# Swap by swap: a nanobody against an Enterobacterales peptidase

The target is a peptidase from Enterobacterales: MPFRTVIKWLHRLTTLALLIMVIGFAWLNHQPNPRESDKLLRTYKISNSVWLYMTANDQGGATVPTIYRYYLSHALKGKDADIVQQLSTKSPVLEGTGSISEARINEKGEVAITYSGKVFSLHENVSDLRFTIKP

The starting nanobody, numbered sequentially rather than by an antibody scheme: QVQLVESGGGLVQAGGSLRLSCAASGFTFEPIAAAWYRQAPGKEREWVAAIIQETGSTKYADSVKGRFTISRDNAKNTVYLQMNSLKPEDTAVYYCYVLGLRSYWGQGTQVTVSA

Folding the sequences together gives this model.
């Protein structure tokens, strides 16, 4: 075989090996969004067009606390797993250990949410909602 | 991008009428509720009226009950405030408010009621 043919095959093999390594690296680093495995616990109807969804993390062992996430969204379709997957790409409005006792539209046309429990985070636009937080 | 544009403000004599309009654009979802607020010079912004889109239920501040009517036209994506029997005390900048997944505010329209 001519020397240029050997170099050409060596280059092809090297390129293939690098491509396999890139594919393997991408596959190993492709991790599902952790929230995709969350469970849908409750839904709250605010209106026909706007819903509040409650999820719980399912990543916990004895050392990982249960975290509830609350999402404000249009009505989502599908099975619970489909809904959770759609929610996993959104920012929750509230994360914590507590629960919502009331979610409705008040007489002034504001969404009013009564929450009891610890709050770990609120969405930066929490002023778009009227929260009453009780211990 | 969501935009609310108020119109219909102006100067009117006491006892007169005006109809404010709030045209909504850029919505990708149906609003939950709409309202009007007003702010007189040197005063805090106050709630005037609200309408719930799903039920059509309306509520009014005591100072405007019987004189103002809030309504909507879903086909035009527009909220109205009919203001009758206007008083000099009604002079303010009127703001449209729409609630969806977020709250949205208009830029305001001036209403001036002369004695």

All structures and binding outcomes here are computational predictions, and none has been measured.

## 1. K59I

The first swap replaces the binder's framework K59, which rests against target E107, with isoleucine. The mutant scores below the starting design, which remains the running best. It yields no reliable pose, so the cause is uncertain; a branched, hydrophobic side chain may suit this polar loop poorly.

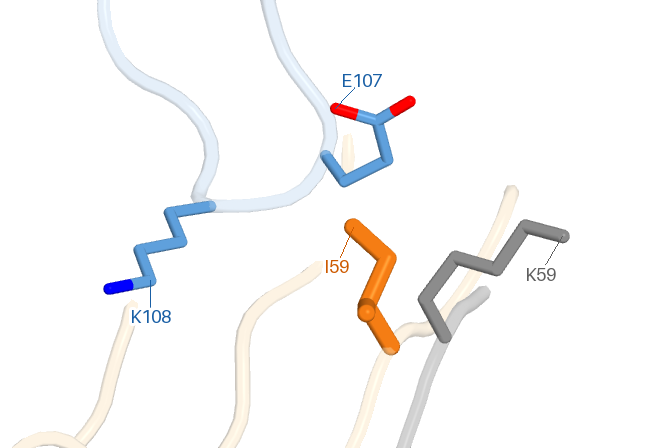
K59I beside target E107 and K108, with the old side chain gray, the new one orange and target residues blue. Dashes in these pictures mark polar contacts in a single prediction; some don't hold up in repeat predictions, and the text doesn't count them.

## 2. A50W+I52Q

In the binder's CDR2 loop, A50 touches target K108 and I52 touches target I105. Swapping them for tryptophan and glutamine is predicted to diminish binding greatly. No dependable complex emerges. Tryptophan may crowd the target loop, or glutamine may weaken a hydrophobic contact, but the pair cannot separate these effects.

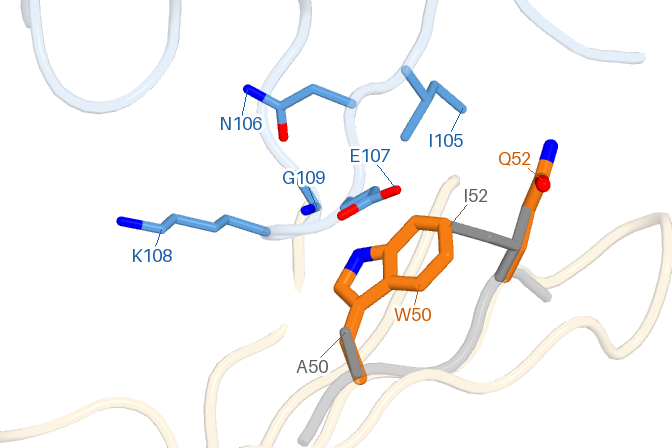
A50W+I52Q facing target residues I105 through G109.

## 3. I32Y+A33L

Both swaps enlarge CDR1 residues: I32 lies against target S47, V50 and I105, and A33 against target G109. This mutant scores far below the running best and cannot be placed with confidence. Alanine facing glycine suggests a close approach, so either larger side chain might not fit.

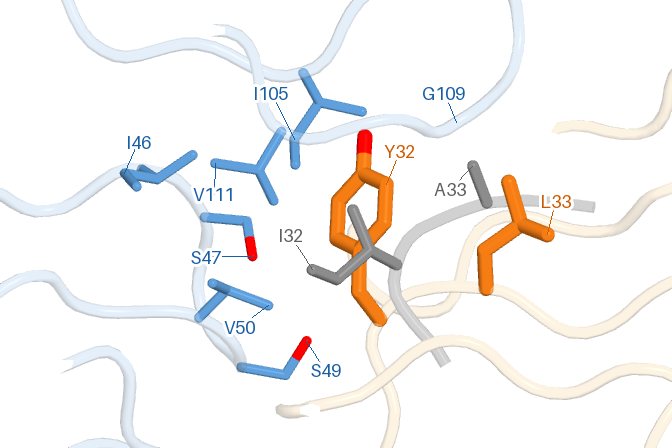
I32Y+A33L near target S47, V50, I105 and G109.

## 4. S103W

In CDR3, S103 hydrogen-bonds to target D128. With tryptophan there, the nanobody is predicted to bind far worse. The new contacts are unknown, but a bulky ring is plausibly a poor substitute for a small hydroxyl beside a carboxylate.

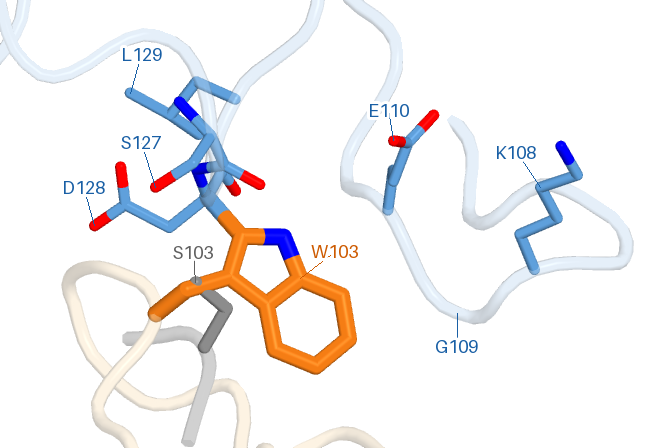
S103W with target E110, D128 and their neighbours.

## 5. G100S

Serine replaces G100, a CDR3 residue that only grazes target V50. The swap is predicted to boost binding, and the mutant becomes the running best. S100 also only grazes V50, but binder Y97 gains a hydrogen bond to the backbone of target G109. The benefit may be indirect: serine is less flexible than glycine and could steady the loop.

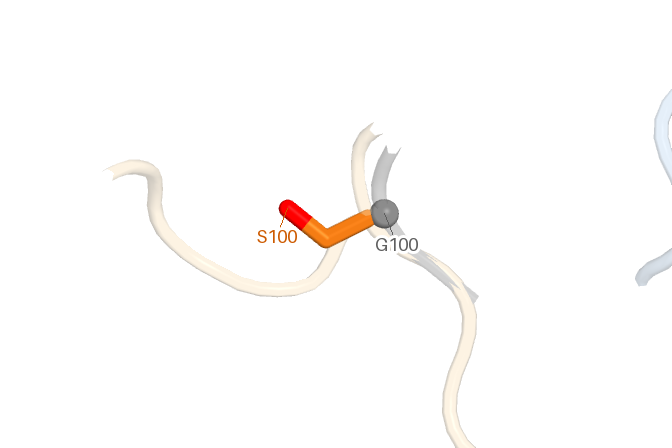
G100S, with no target residue close enough to draw.

## 6. I32Y+S100M

Tyrosine replaces binder I32, now against target V50 and I105, while methionine replaces the new S100 at the edge of V50. The pair scores far below the running best, with no trustworthy pose. Tyrosine at 32 has now appeared in two large losses, which suggests crowding, although both times a second swap could be responsible.

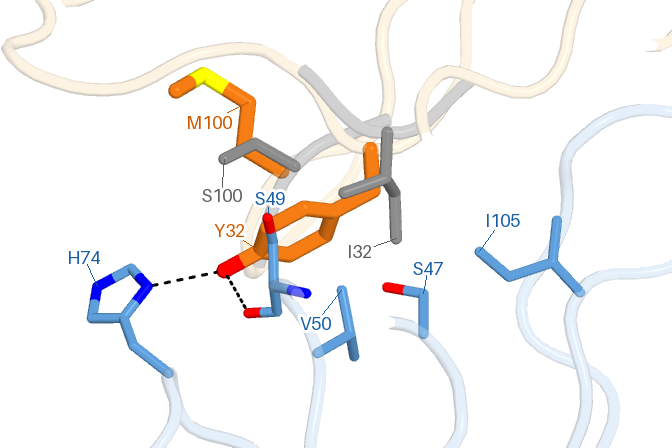
I32Y+S100M near target V50, H74 and I105.

## 7. I32N+S103K

Here I32, on target V50 and I105, becomes asparagine, and S103, hydrogen-bonded to the side chain and backbone of target D128, becomes lysine. Predicted binding is about unchanged, so neither swap is kept.

N32 hydrogen-bonds to target S47 and S49 while still touching I105, and K103 forms a salt bridge with target E110. However, binder Y37 loses its hydrogen bond to E110, and binder E54 its bond to the backbone of target N48. Gains and losses may cancel.

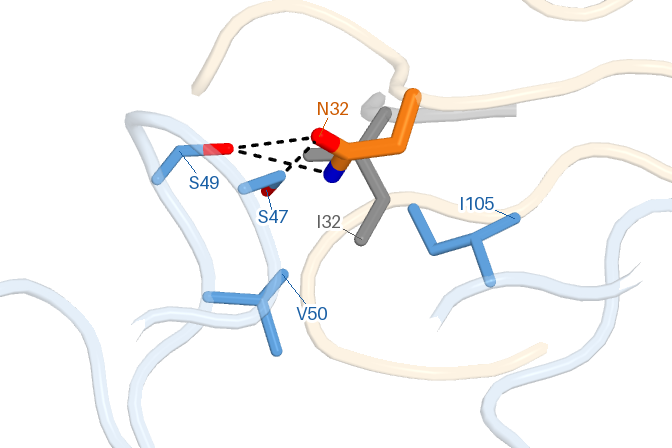
I32N among target S47, S49, V50 and I105.

## 8. E30N

In the running best, E30 of CDR1 makes no lasting contact with the target. Asparagine in its place is predicted to diminish binding. N30 makes none either, so local contacts do not explain the result. The loops may shift, since binder F29 leaves target H74 and binder E54 loses contacts with target N48.

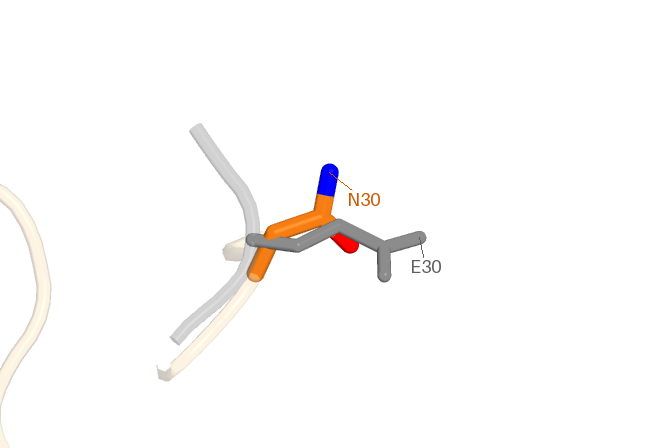
E30N, with no target residue near enough to appear.

## 9. Y97R+L99V

Two CDR3 residues change: Y97, hydrogen-bonded to the backbone of target G109, and L99, lying against target E110 and V111. The mutant scores above the running best, and both swaps are carried forward.

R97 forms a salt bridge with E110, which loses its bond to binder Y37, while V99 merely brushes G109. Binder L101 also reaches target L72, and the backbone of binder E30 bonds to target S49. The charge pair is an appealing explanation, though the smaller valine could also help the loop settle.

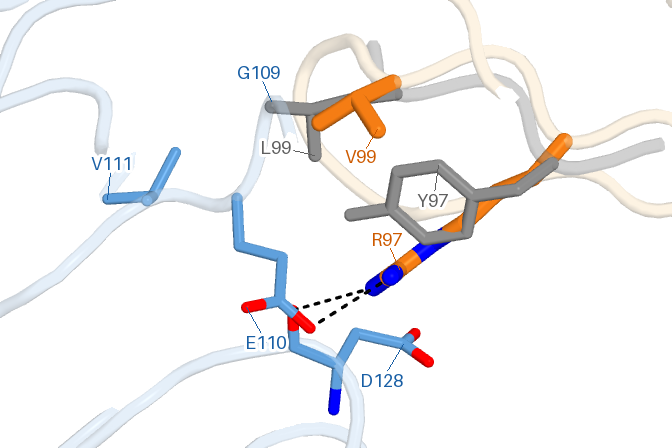
Y97R+L99V beside target G109, E110, V111 and D128.

## 10. K59G

Glycine removes the side chain of binder K59, which leans on target E107. The mutant scores about level with the running best and is not adopted. G59 hardly reaches E107, while binder I52 regains contact with target I105. Lysine seems dispensable, so lost charge alone is unlikely to explain the K59I result.

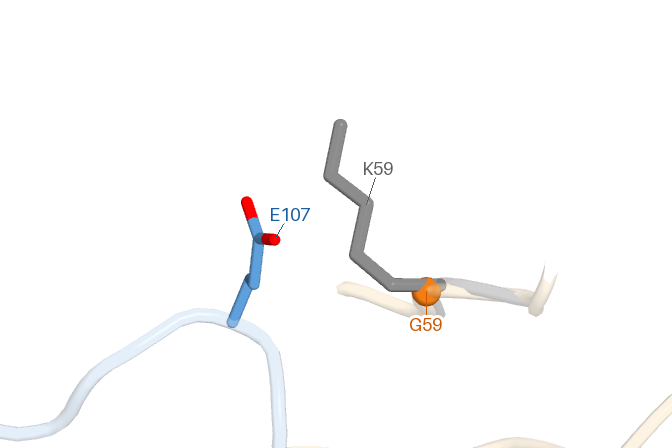
K59G next to target E107.

## 11. I52E+L101Y

Glutamate replaces binder I52, which skims target I105, N106 and G109, and tyrosine replaces binder L101, nestled against target V50, L72, S73 and H74. The result is predicted to bind far worse, and its pose is uncertain. Burying a charge near I105 could be costly, as could forcing a ring into leucine's space.

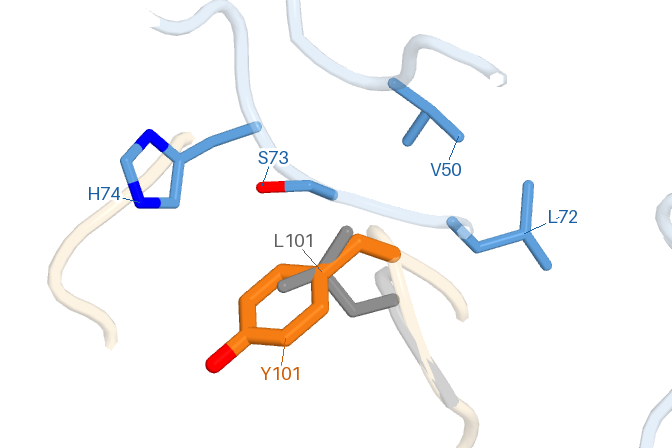
L101Y with target V50, L72, S73 and H74.

## 12. A33G+S100K

Binder A33, against target G109, loses its methyl group, and S100, just reaching target V50, becomes lysine. Together the swaps are predicted to diminish binding sharply. G33 has no persistent target contact, and K100 still only grazes V50. The lost contact at 33 may matter, or CDR3 may accommodate a long side chain poorly, as S100M also hints.

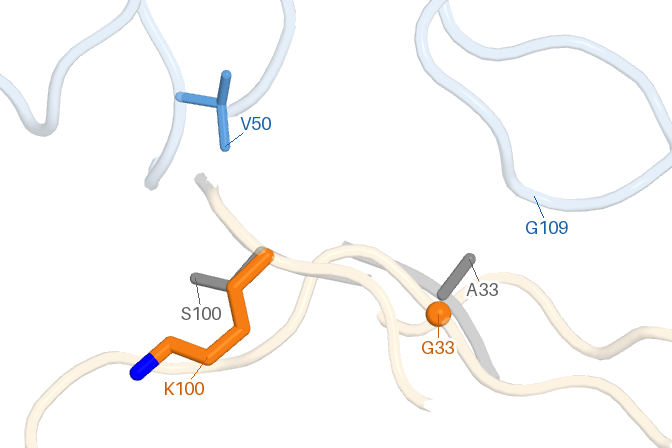
A33G+S100K with target V50 and G109.

## 13. R97K+L101F

Lysine replaces binder R97, the salt-bridge partner of target E110, and phenylalanine replaces L101 on target V50, L72, S73 and H74. This mutant scores far below the running best. F101 touches the same residues, but K97 scarcely meets E110. The missing salt bridge is the visible suspect, since lysine lacks arginine's broad hydrogen-bonding head, yet the ring may contribute too.

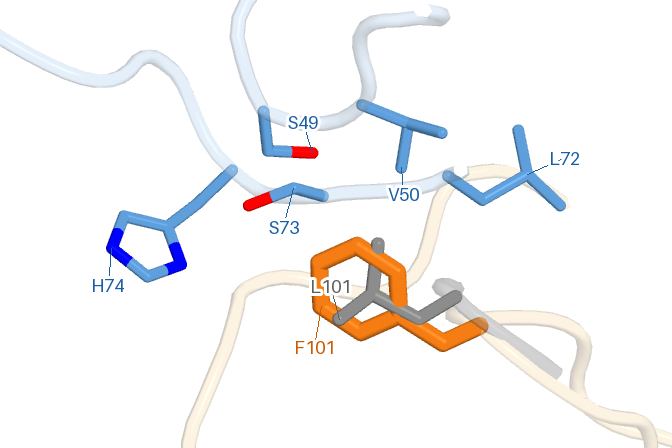
L101F beside target S49, V50, L72, S73 and H74.

## 14. A50Y+R97H

Binder A50, against target K108, becomes tyrosine, while R97, paired with target E110, becomes histidine. Far worse binding is predicted, with no convincing pose. Histidine is shorter than arginine and mostly neutral, so it probably cannot keep the salt bridge; tyrosine may also crowd K108.

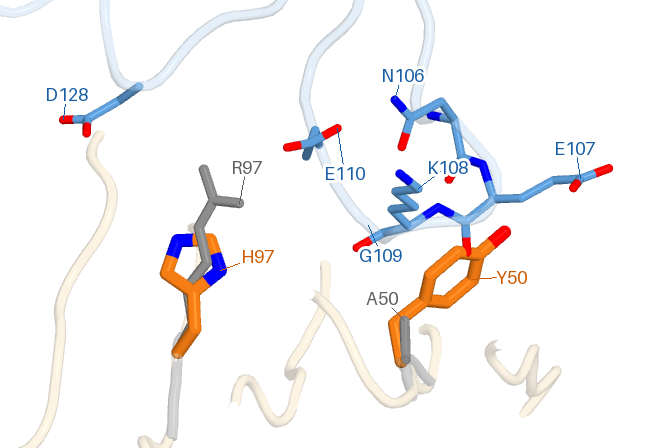
A50Y+R97H laid onto the earlier design's pose, near target E107, K108, E110 and D128.

## 15. E30I

Isoleucine replaces binder E30, whose backbone hydrogen-bonds to target S49. Predicted binding holds roughly steady, and the running best stays. I30 makes the same bond, which needs no particular side chain. The earlier E30N loss therefore probably reflects something other than removing the charge.

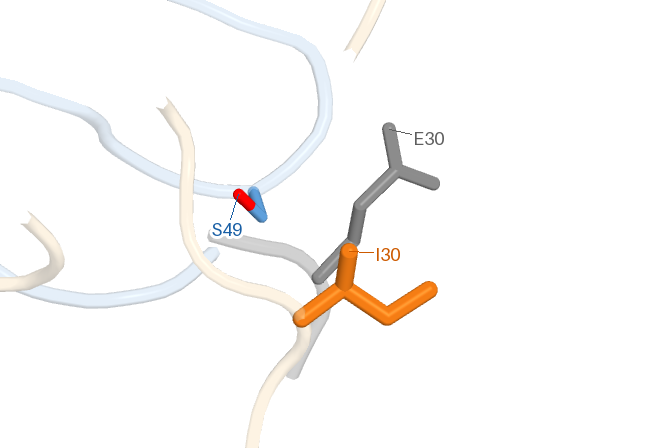
E30I alongside target S49.

## 16. F29L+K59Y

In CDR1, F29 rests on target H74, and in the framework K59 rests on target E107. With leucine and tyrosine respectively, the mutant scores about the same as the running best and is set aside. Each new residue keeps its predecessor's partner, suggesting that both positions tolerate some variety.

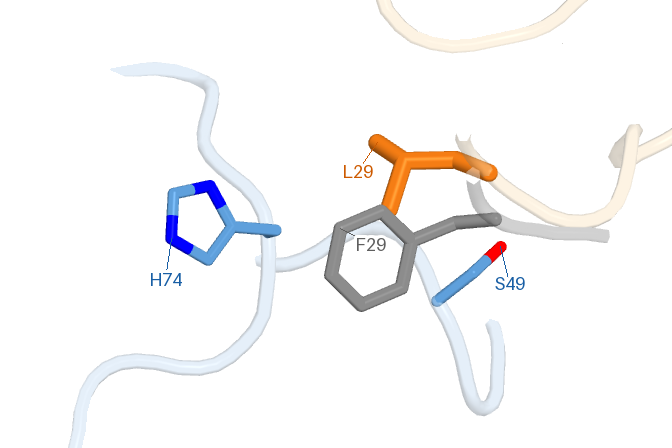
F29L near target S49 and H74.

## 17. A33S+E54D

Binder A33, touching target G109, gains a hydroxyl. In CDR2, E54, which touches target S47 and bonds to the backbone of N48, shortens by one carbon. The pair is predicted to boost binding and gives the new running best.

S33 stays against G109 and adds a hydrogen bond to its backbone. D54 keeps glutamate's contacts, settles against N48 and bonds to its side chain too. Binder I52 and R97 also fit more closely against target I105 and E110. Short polar groups appear to suit these close approaches, though neither swap can take sole credit.

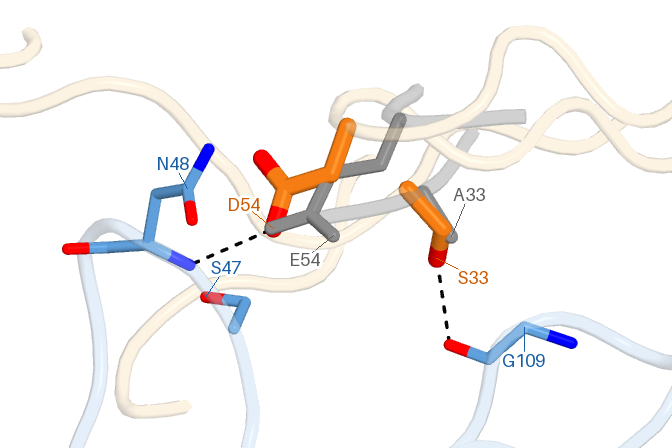
A33S+E54D with target S47, N48 and G109.

## 18. I32L+A50F

Leucine replaces binder I32, on target V50 and I105, and phenylalanine replaces A50, on target K108. The mutant scores below the running best. L32 keeps the same partners and F50 touches target E107 and K108, but framework W47 of the binder loses K108. The ring may displace a useful contact, although leucine's different shape could also count.

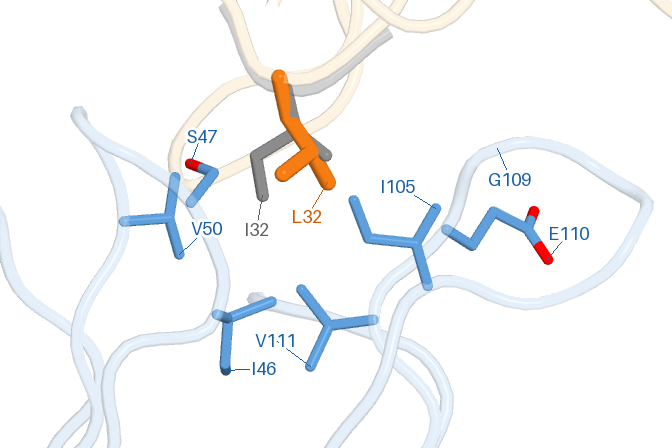
I32L amid target S47, V50, I105 and V111.

## What the predictions favor

The overall best is mutant 17, which carries A33S+E54D+Y97R+L99V+G100S and is predicted to bind far better than the start, with a confidently modelled interface.

Its sequence is: QVQLVESGGGLVQAGGSLRLSCAASGFTFEPISAAWYRQAPGKEREWVAAIIQDTGSTKYADSVKGRFTISRDNAKNTVYLQMNSLKPEDTAVYYCRVVSLRSYWGQGTQVTVSA

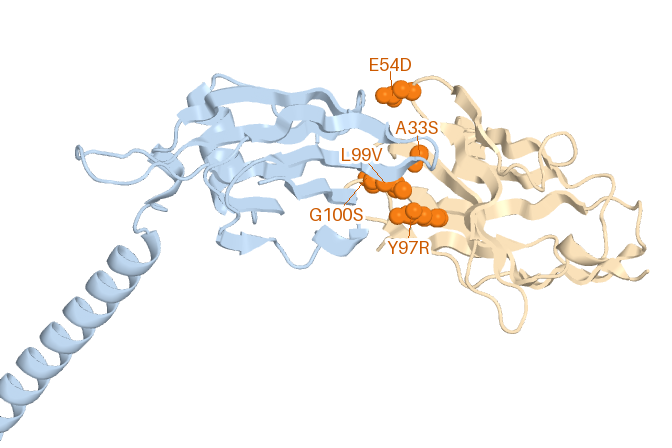
The final complex, with the target pale blue, the binder pale orange and side chains that differ from the start as orange spheres.

The predictions favor a binder with arginine at 97 to pair with target E110, serine at 33 to bond to the backbone of target G109, and aspartate at 54 to engage target N48. Aliphatic side chains supply hydrophobic contact: I32 on target V50 and I105, I52 on I105, and L101 on V50 and L72 through H74. Valine at 99 accompanies the arginine, while serine at 100 is the only gain shown by a single swap.

Keeping 50 small appears to let it share target K108 with binder W47, and serine at 103 suits target D128. Binder positions 29, 30 and 59 allow some variety, though E30N and K59I are disfavored.

Above all, the predictions argue against added bulk: tryptophan at 103, aromatic rings at 32, 50 or 101, leucine at 33 and long side chains at 100. They also disfavor glycine at 33, polar replacements for I52, and lysine or histidine at 97. Apart from S103W, these warnings come from paired swaps, so the blame on any one position remains tentative.